# Tuning a helical minibinder against an MPN domain

The target is an MPN domain-containing protein from Chloroflexota, possibly one domain of a longer chain.

Target sequence: MRISGSCLHQIFSHAIEAYPYECFGFLVGMEHQGGVVHRVERGNNVLHGQPARFEMDAVDFVRTVEAAEHTGMAVIGFYHSHPDWPAIPSREDLKRAWSGHYYLIVSVIERHPATVTVWRLADDAPHRFLEVPLEVTETA

Starting binder: MSAADARAIRARLRPLMRIVVRLYRRVRRRARRNDDDDDDDDDDEEIRKILLEIFMFLYQMYRKVASQ

Folding the sequences together gives this model.
């Protein structure tokens, strides 16, 4: 998966602002040639800022899908942060995962972004994540 | 699948996705207006999760057809 430095910076800013809580958002771009992220959108709180209830609001998702289509793009994946935890999918991440999407995880250690990884569900083992190479580009 | 078939399928999927979102909004609004007990919130939460799963399925199909 390819992502612009600008998009990655926006994800880092969101993760730092949310620390020590998890942040969530959307990866918007093109699926061609292993996926290209051109834009990121922050996910809103799923009500009242409860840290243990990080769920996607379907209204936010639909708005993001519609906005992406207006510009010839799609929601191709999601991002979230792991405060003080490795950038490795949890069991909860696996339970909530959808095939055909990229999952970007940013580890934030003591308010500092440390690692970034990208994952997809395996086609032959749908309950297992496979790490996908991440390339940071100069342009969107 | 033909390009004409792909366009027809997308035209069917988009209204279904919008119907699912409309139902999701209705359930969320109902949960906030209900002054019964808190047990109704658990049922509405389950319904919202099911509706999101249906939406994700429809969107996955929509993307696969659009990539043809």

The 68-residue binder rests two helices against the target. Its V21, Y24, L52, F55, M56 and Y59 cover a largely nonpolar patch that includes target A58, V59, F61, V62, V65 and W98. Around the rim, binder R14, R28 and R63 form salt bridges with target E69, D57 and E31, respectively.

All structures and outcomes here are computational predictions, not measurements. Each candidate is built from, and compared with, the incumbent: the best design so far. Substitutions always refer to the binder.

## 1. Positions 32 and 63

Problem: Would R to W at position 32 plus R to I at 63 outcompete the starting design?

Solution: No, it is predicted to lose, and has no reliable docking position. Binder R32 has no steady contact, but R63 pairs with target E31 and hydrogen-bonds to target H101 and the G100 backbone. Isoleucine can do none of that, making it the likelier culprit.

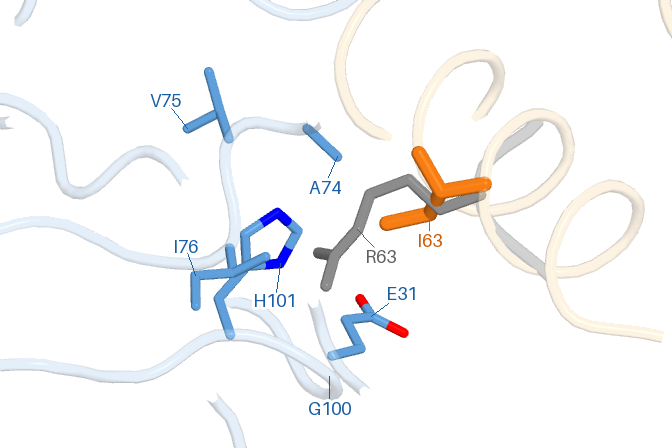
R to I at position 63 near target E31, G100 and H101, with the old side chain gray, the new one orange and target residues blue. Only one of the repeated predictions is pictured each time, with dashes for its possible hydrogen bonds; the text follows the consensus of the predictions, so the two can differ.

## 2. Positions 48 and 55

Problem: Do R to K at position 48 and F to L at 55 leave the target bound more firmly?

Solution: Yes, more firmly in the model. Binder L55 keeps phenylalanine's contacts with target F61 and V62 and adds A58, while K48 grazes target E55. Leucine may fit this nonpolar patch more neatly, though the substitutions share the credit. This becomes the incumbent.

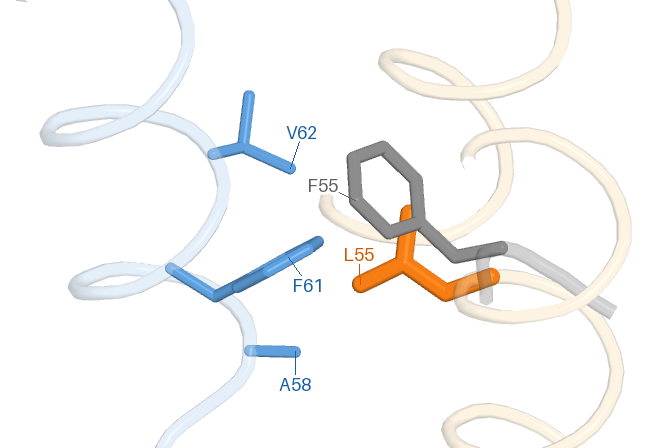
F to L at position 55, with target A58, F61 and V62.

## 3. Positions 25, 52, 53 and 56

Problem: How does affinity respond to R to S at position 25, L to F at 52, E to M at 53 and M to W at 56?

Solution: Predicted affinity falls sharply, and the binder's placement becomes uncertain. Binder M56 nestles among target M56, F61, F78 and W98, where tryptophan may be too bulky. Binder E53's hydrogen bond to target W98 is also sacrificed, so blame is hard to assign.

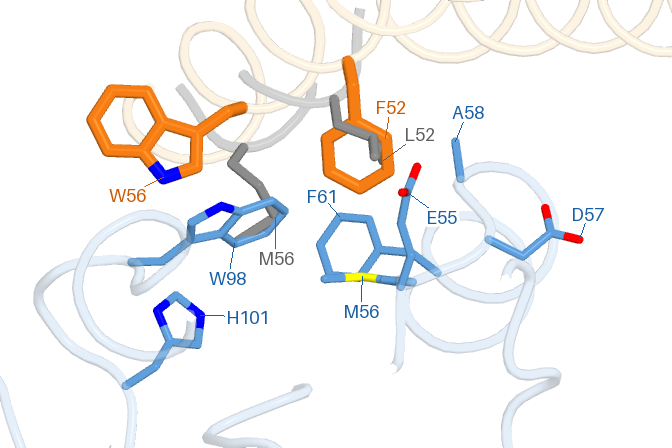
L to F at position 52 and M to W at 56, near target A58, F61 and W98.

## 4. Positions 24 and 56

Problem: What do Y to F at position 24 and M to E at 56 do to binding?

Solution: Nothing notable; modelled binding holds steady, and the incumbent stays. Binder F24 touches target D57 and A58 just as tyrosine does. Binder E56 keeps target W98 and hydrogen-bonds to the S99 backbone, perhaps offsetting methionine's lost nonpolar contacts.

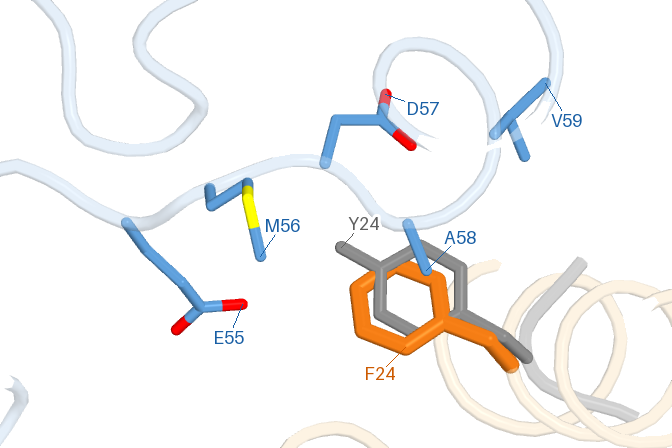
Y to F at position 24, near target D57 and A58.

## 5. Positions 24, 25, 53 and 55

Problem: Is a candidate with Y to F at position 24, R to Q at 25, E to P at 53 and L to H at 55 better, worse or the same?

Solution: Much worse by prediction, with no dependable binding arrangement. Proline probably disrupts the second helix, and histidine brings polarity to where leucine meets target A58, F61 and V62.

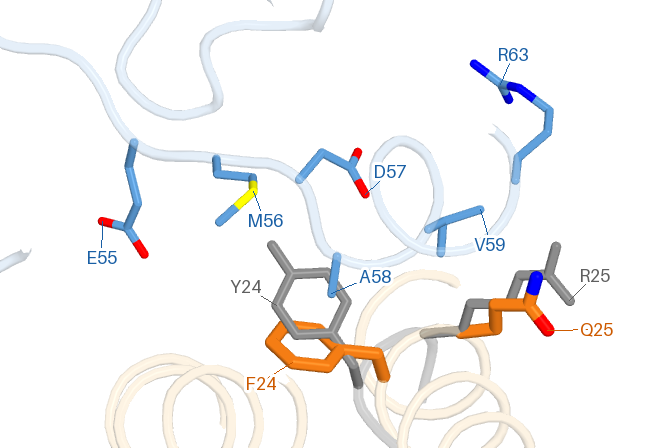
Y to F at position 24 and R to Q at 25, near target D57, A58, V59 and R63.

## 6. Positions 28 and 55

Problem: What happens to affinity with R to V at position 28 and L to E at 55?

Solution: The prediction lowers it. Binder V28 gives up the salt bridge to target D57. Binder E55 loses target A58 and sets a charge against target F61 and V62, which is probably costly away from water.

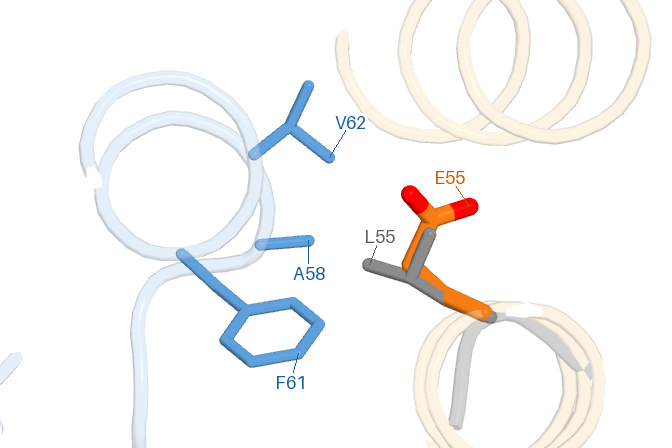
L to E at position 55, with target A58, F61 and V62.

## 7. Positions 60 and 63

Problem: Would Q to L at position 60 with R to H at 63 beat the incumbent?

Solution: No, it is expected to lose heavily. Leucine cannot keep glutamine's hydrogen bond to the target S99 backbone. Histidine only brushes target E31 and A74, apparently too short to maintain arginine's salt bridge and hydrogen bonds.

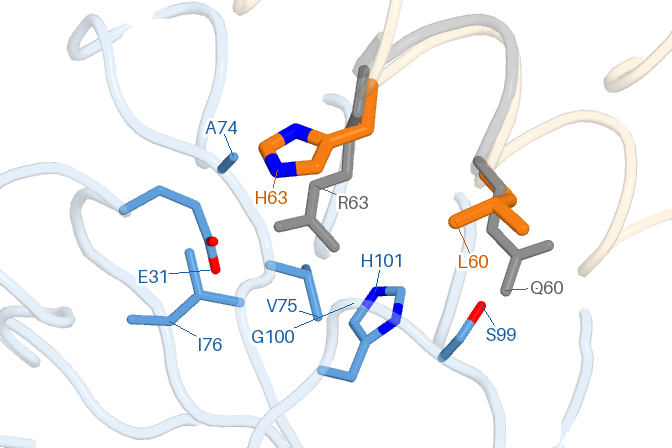
Q to L at position 60 and R to H at 63, near target E31, S99, G100 and H101.

## 8. Positions 32, 53, 59 and 63

Problem: Is the target held more firmly after R to M at position 32, E to M at 53, Y to E at 59 and R to N at 63?

Solution: No, far less firmly in the model, which cannot settle on a placement. Binder Y59 lies against target F61, V65 and V75 and hydrogen-bonds to the V75 backbone. Losing that ring together with binder R63 plausibly removes neighboring anchors.

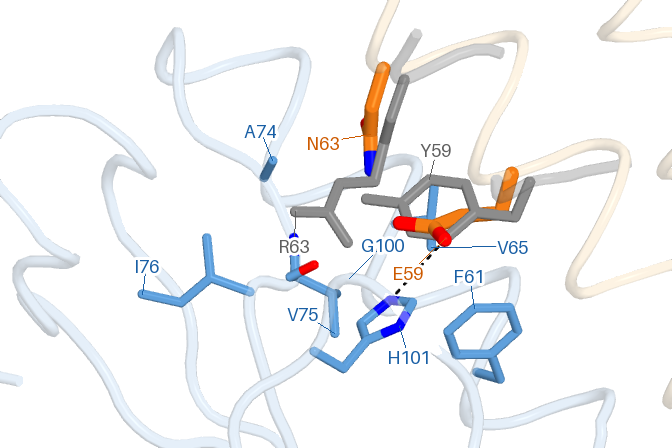
Y to E at position 59 and R to N at 63, near target F61, V65, V75 and H101.

## 9. Positions 32, 48, 55 and 60

Problem: How do R to P at position 32, K to Y at 48, L to R at 55 and Q to N at 60 affect affinity?

Solution: Computed affinity drops steeply, and no trustworthy complex emerges. Arginine puts a charge in leucine's nonpolar seat, asparagine may fall short of target S99, and proline may distort the first helix. Any could contribute.

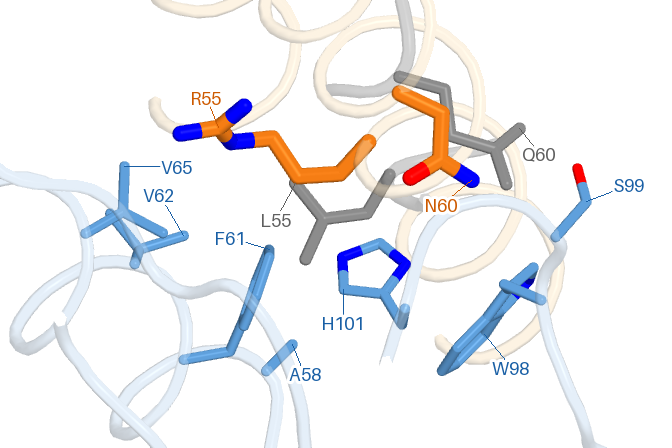
L to R at position 55 and Q to N at 60, near target F61, V62 and S99.

## 10. Positions 45 and 53

Problem: What do E to I at position 45 and E to L at 53 do to binding?

Solution: They weaken predicted binding. Binder I45 removes a like-charge pairing with target E55 but makes no steady contact. Binder L53 still touches target W98 but cannot hydrogen-bond to it, which may explain the loss.

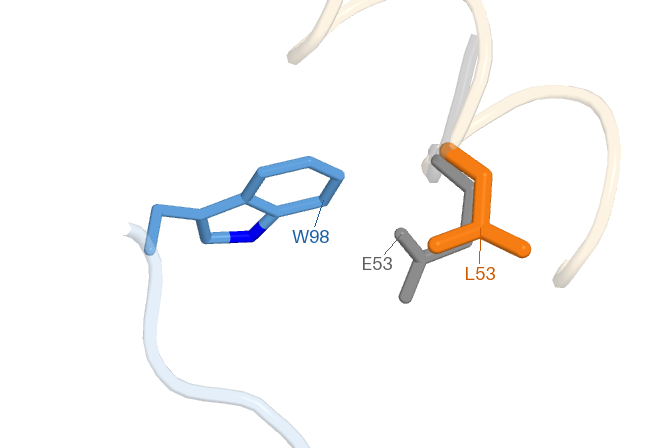
E to L at position 53, with target W98.

## 11. Positions 3, 21, 52 and 66

Problem: How does a candidate with A to P at position 3, V to A at 21, L to W at 52 and A to K at 66 compare?

Solution: Better, the model says, and it becomes the incumbent. Binder W52 extends leucine's contact with target A58 to target M56 and W98. Binder A21 adds target A58 to V59 and V62, perhaps by letting the helix sit closer.

Binder K66 hydrogen-bonds to the target M73 backbone, while P3 has no steady contact. Elsewhere, binder R25 gains salt bridges to target D57 and D60. No single substitution can claim the gain.

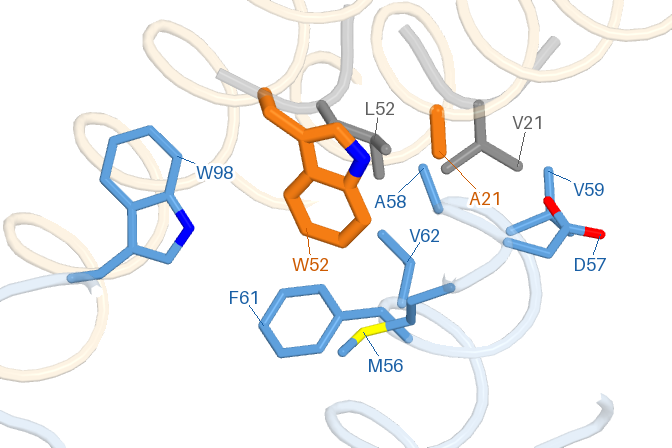
L to W at position 52 and V to A at 21, near target M56, A58, V62 and W98.

## 12. Positions 28 and 62

Problem: What happens to affinity with R to A at position 28 and Y to S at 62?

Solution: Predicted affinity is essentially unchanged, so the incumbent stays. Binder position 28 loses its salt bridge to target D57, and 62 its hydrogen bond to target E69. These rim interactions seem dispensable here, perhaps because water can replace them.

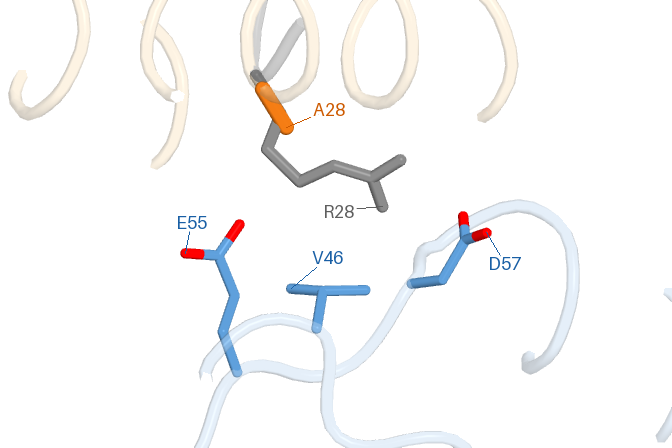
R to A at position 28, with target V46, E55 and D57.

## 13. Positions 14 and 62

Problem: Would R to Y at position 14 plus Y to T at 62 outcompete the incumbent?

Solution: Plausibly not; they look evenly matched in the model, and neither substitution is kept. Binder Y14 trades a salt bridge with target E69 for a hydrogen bond and lies along target V65 and E66. Binder T62 loses touch with target E69.

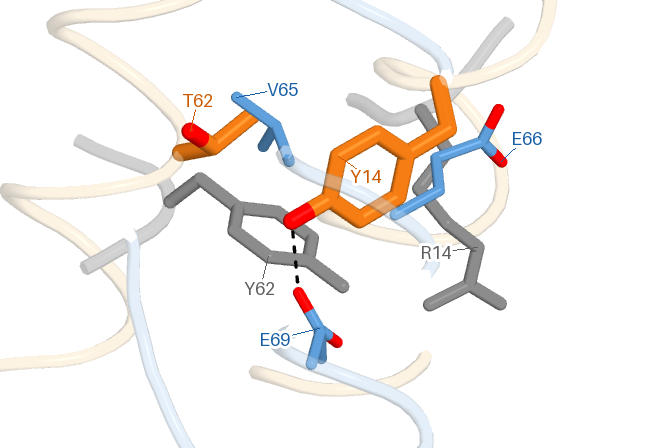
R to Y at position 14 and Y to T at 62, with target V65, E66 and E69.

## 14. Positions 47 and 62

Problem: Do I to E at position 47 and Y to L at 62 tighten the hold on the target?

Solution: Yes, the predicted hold is firmer, making this the incumbent. Binder position 47 has no steady contact before or after. Binder L62 drops tyrosine's hydrogen bond and only skims target V65 and E69. The contacts do not explain the gain.

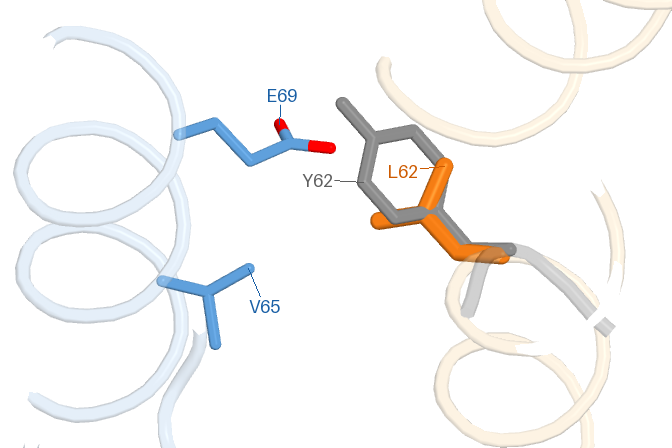
Y to L at position 62, with target V65 and E69.

## 15. Positions 15 and 24

Problem: What is the effect on affinity of P to R at position 15 and Y to A at 24?

Solution: Computed affinity increases, and both substitutions join the incumbent. Binder A24 gives up hydrogen bonds to target E55 and the M56 backbone, barely reaching target A58, while binder W52 gains contact with target D57. Binder R15 has no steady contact, but replacing proline may stabilize the first helix.

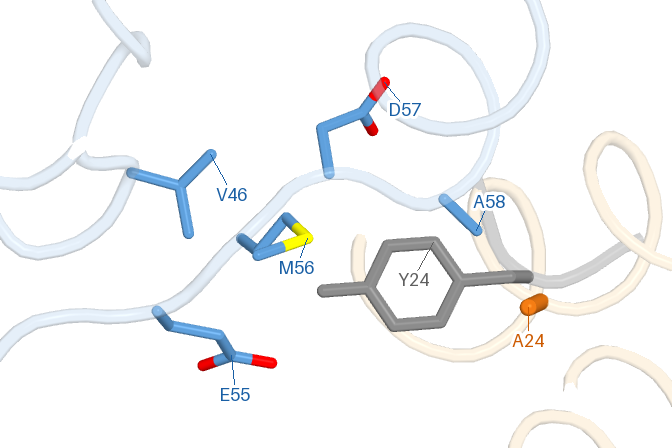
Y to A at position 24, near target E55, M56, D57 and A58.

## 16. Positions 49 and 53

Problem: What do K to Q at position 49 and E to N at 53 do to binding?

Solution: Little; predicted binding stays level, and the incumbent remains. Binder N53 replaces glutamate's packing against target W98 with a hydrogen bond, and Q49 comes lightly into contact with the same residue.

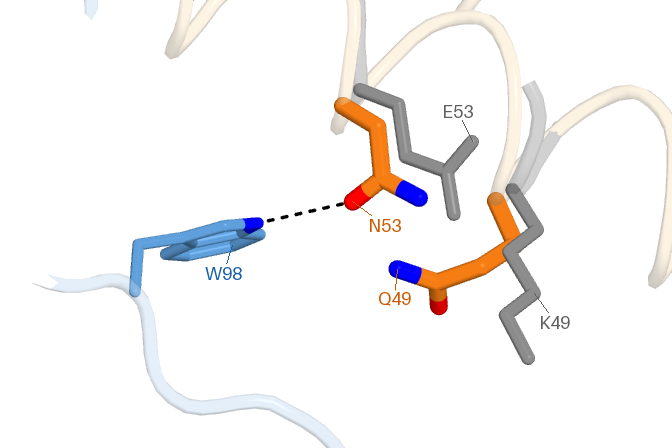
E to N at position 53 and K to Q at 49, with target W98.

## What this target wants

The best design is candidate 15, which also carries the substitutions from candidates 2, 11 and 14. It is predicted to bind far better than the start, with a confidently modelled interface.

Final binder: MSPADARAIRARLRRLMRIVARLARRVRRRARRNDDDDDDDDDDEEEKKILWEILMFLYQMLRKVKSQ

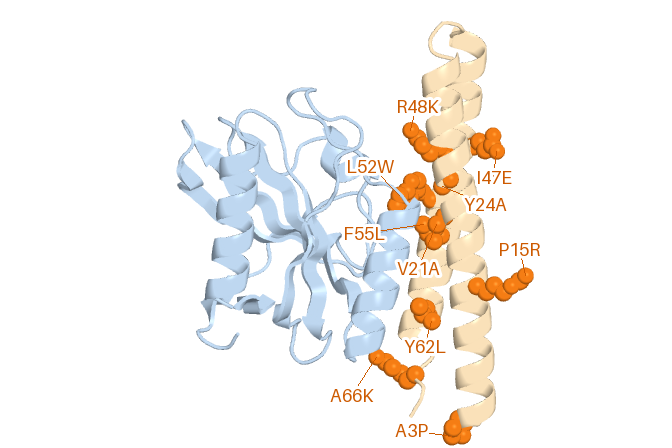
The final complex, with the target pale blue, the binder pale orange and side chains that differ from the start as orange spheres.

The predictions favor a nonpolar center: binder W52, L55, M56 and Y59 covering target A58, F61, V62, V65 and W98, with small alanines at binder positions 21 and 24. Beside that center, they favor glutamine at 60 to reach the target S99 backbone and a long, positive arginine at 63 for target E31, G100 and H101. Position 53 appears to suit a polar side chain next to target W98.

Binder arginines also meet the target's acidic rim, though those at 14 and 28 look replaceable, as does the original tyrosine at 62. Since substitutions always come in groups, these preferences are inferences. The predictions argue against polar or charged residues at 55, replacing Q60 or R63, and adding proline in the middle of a helix.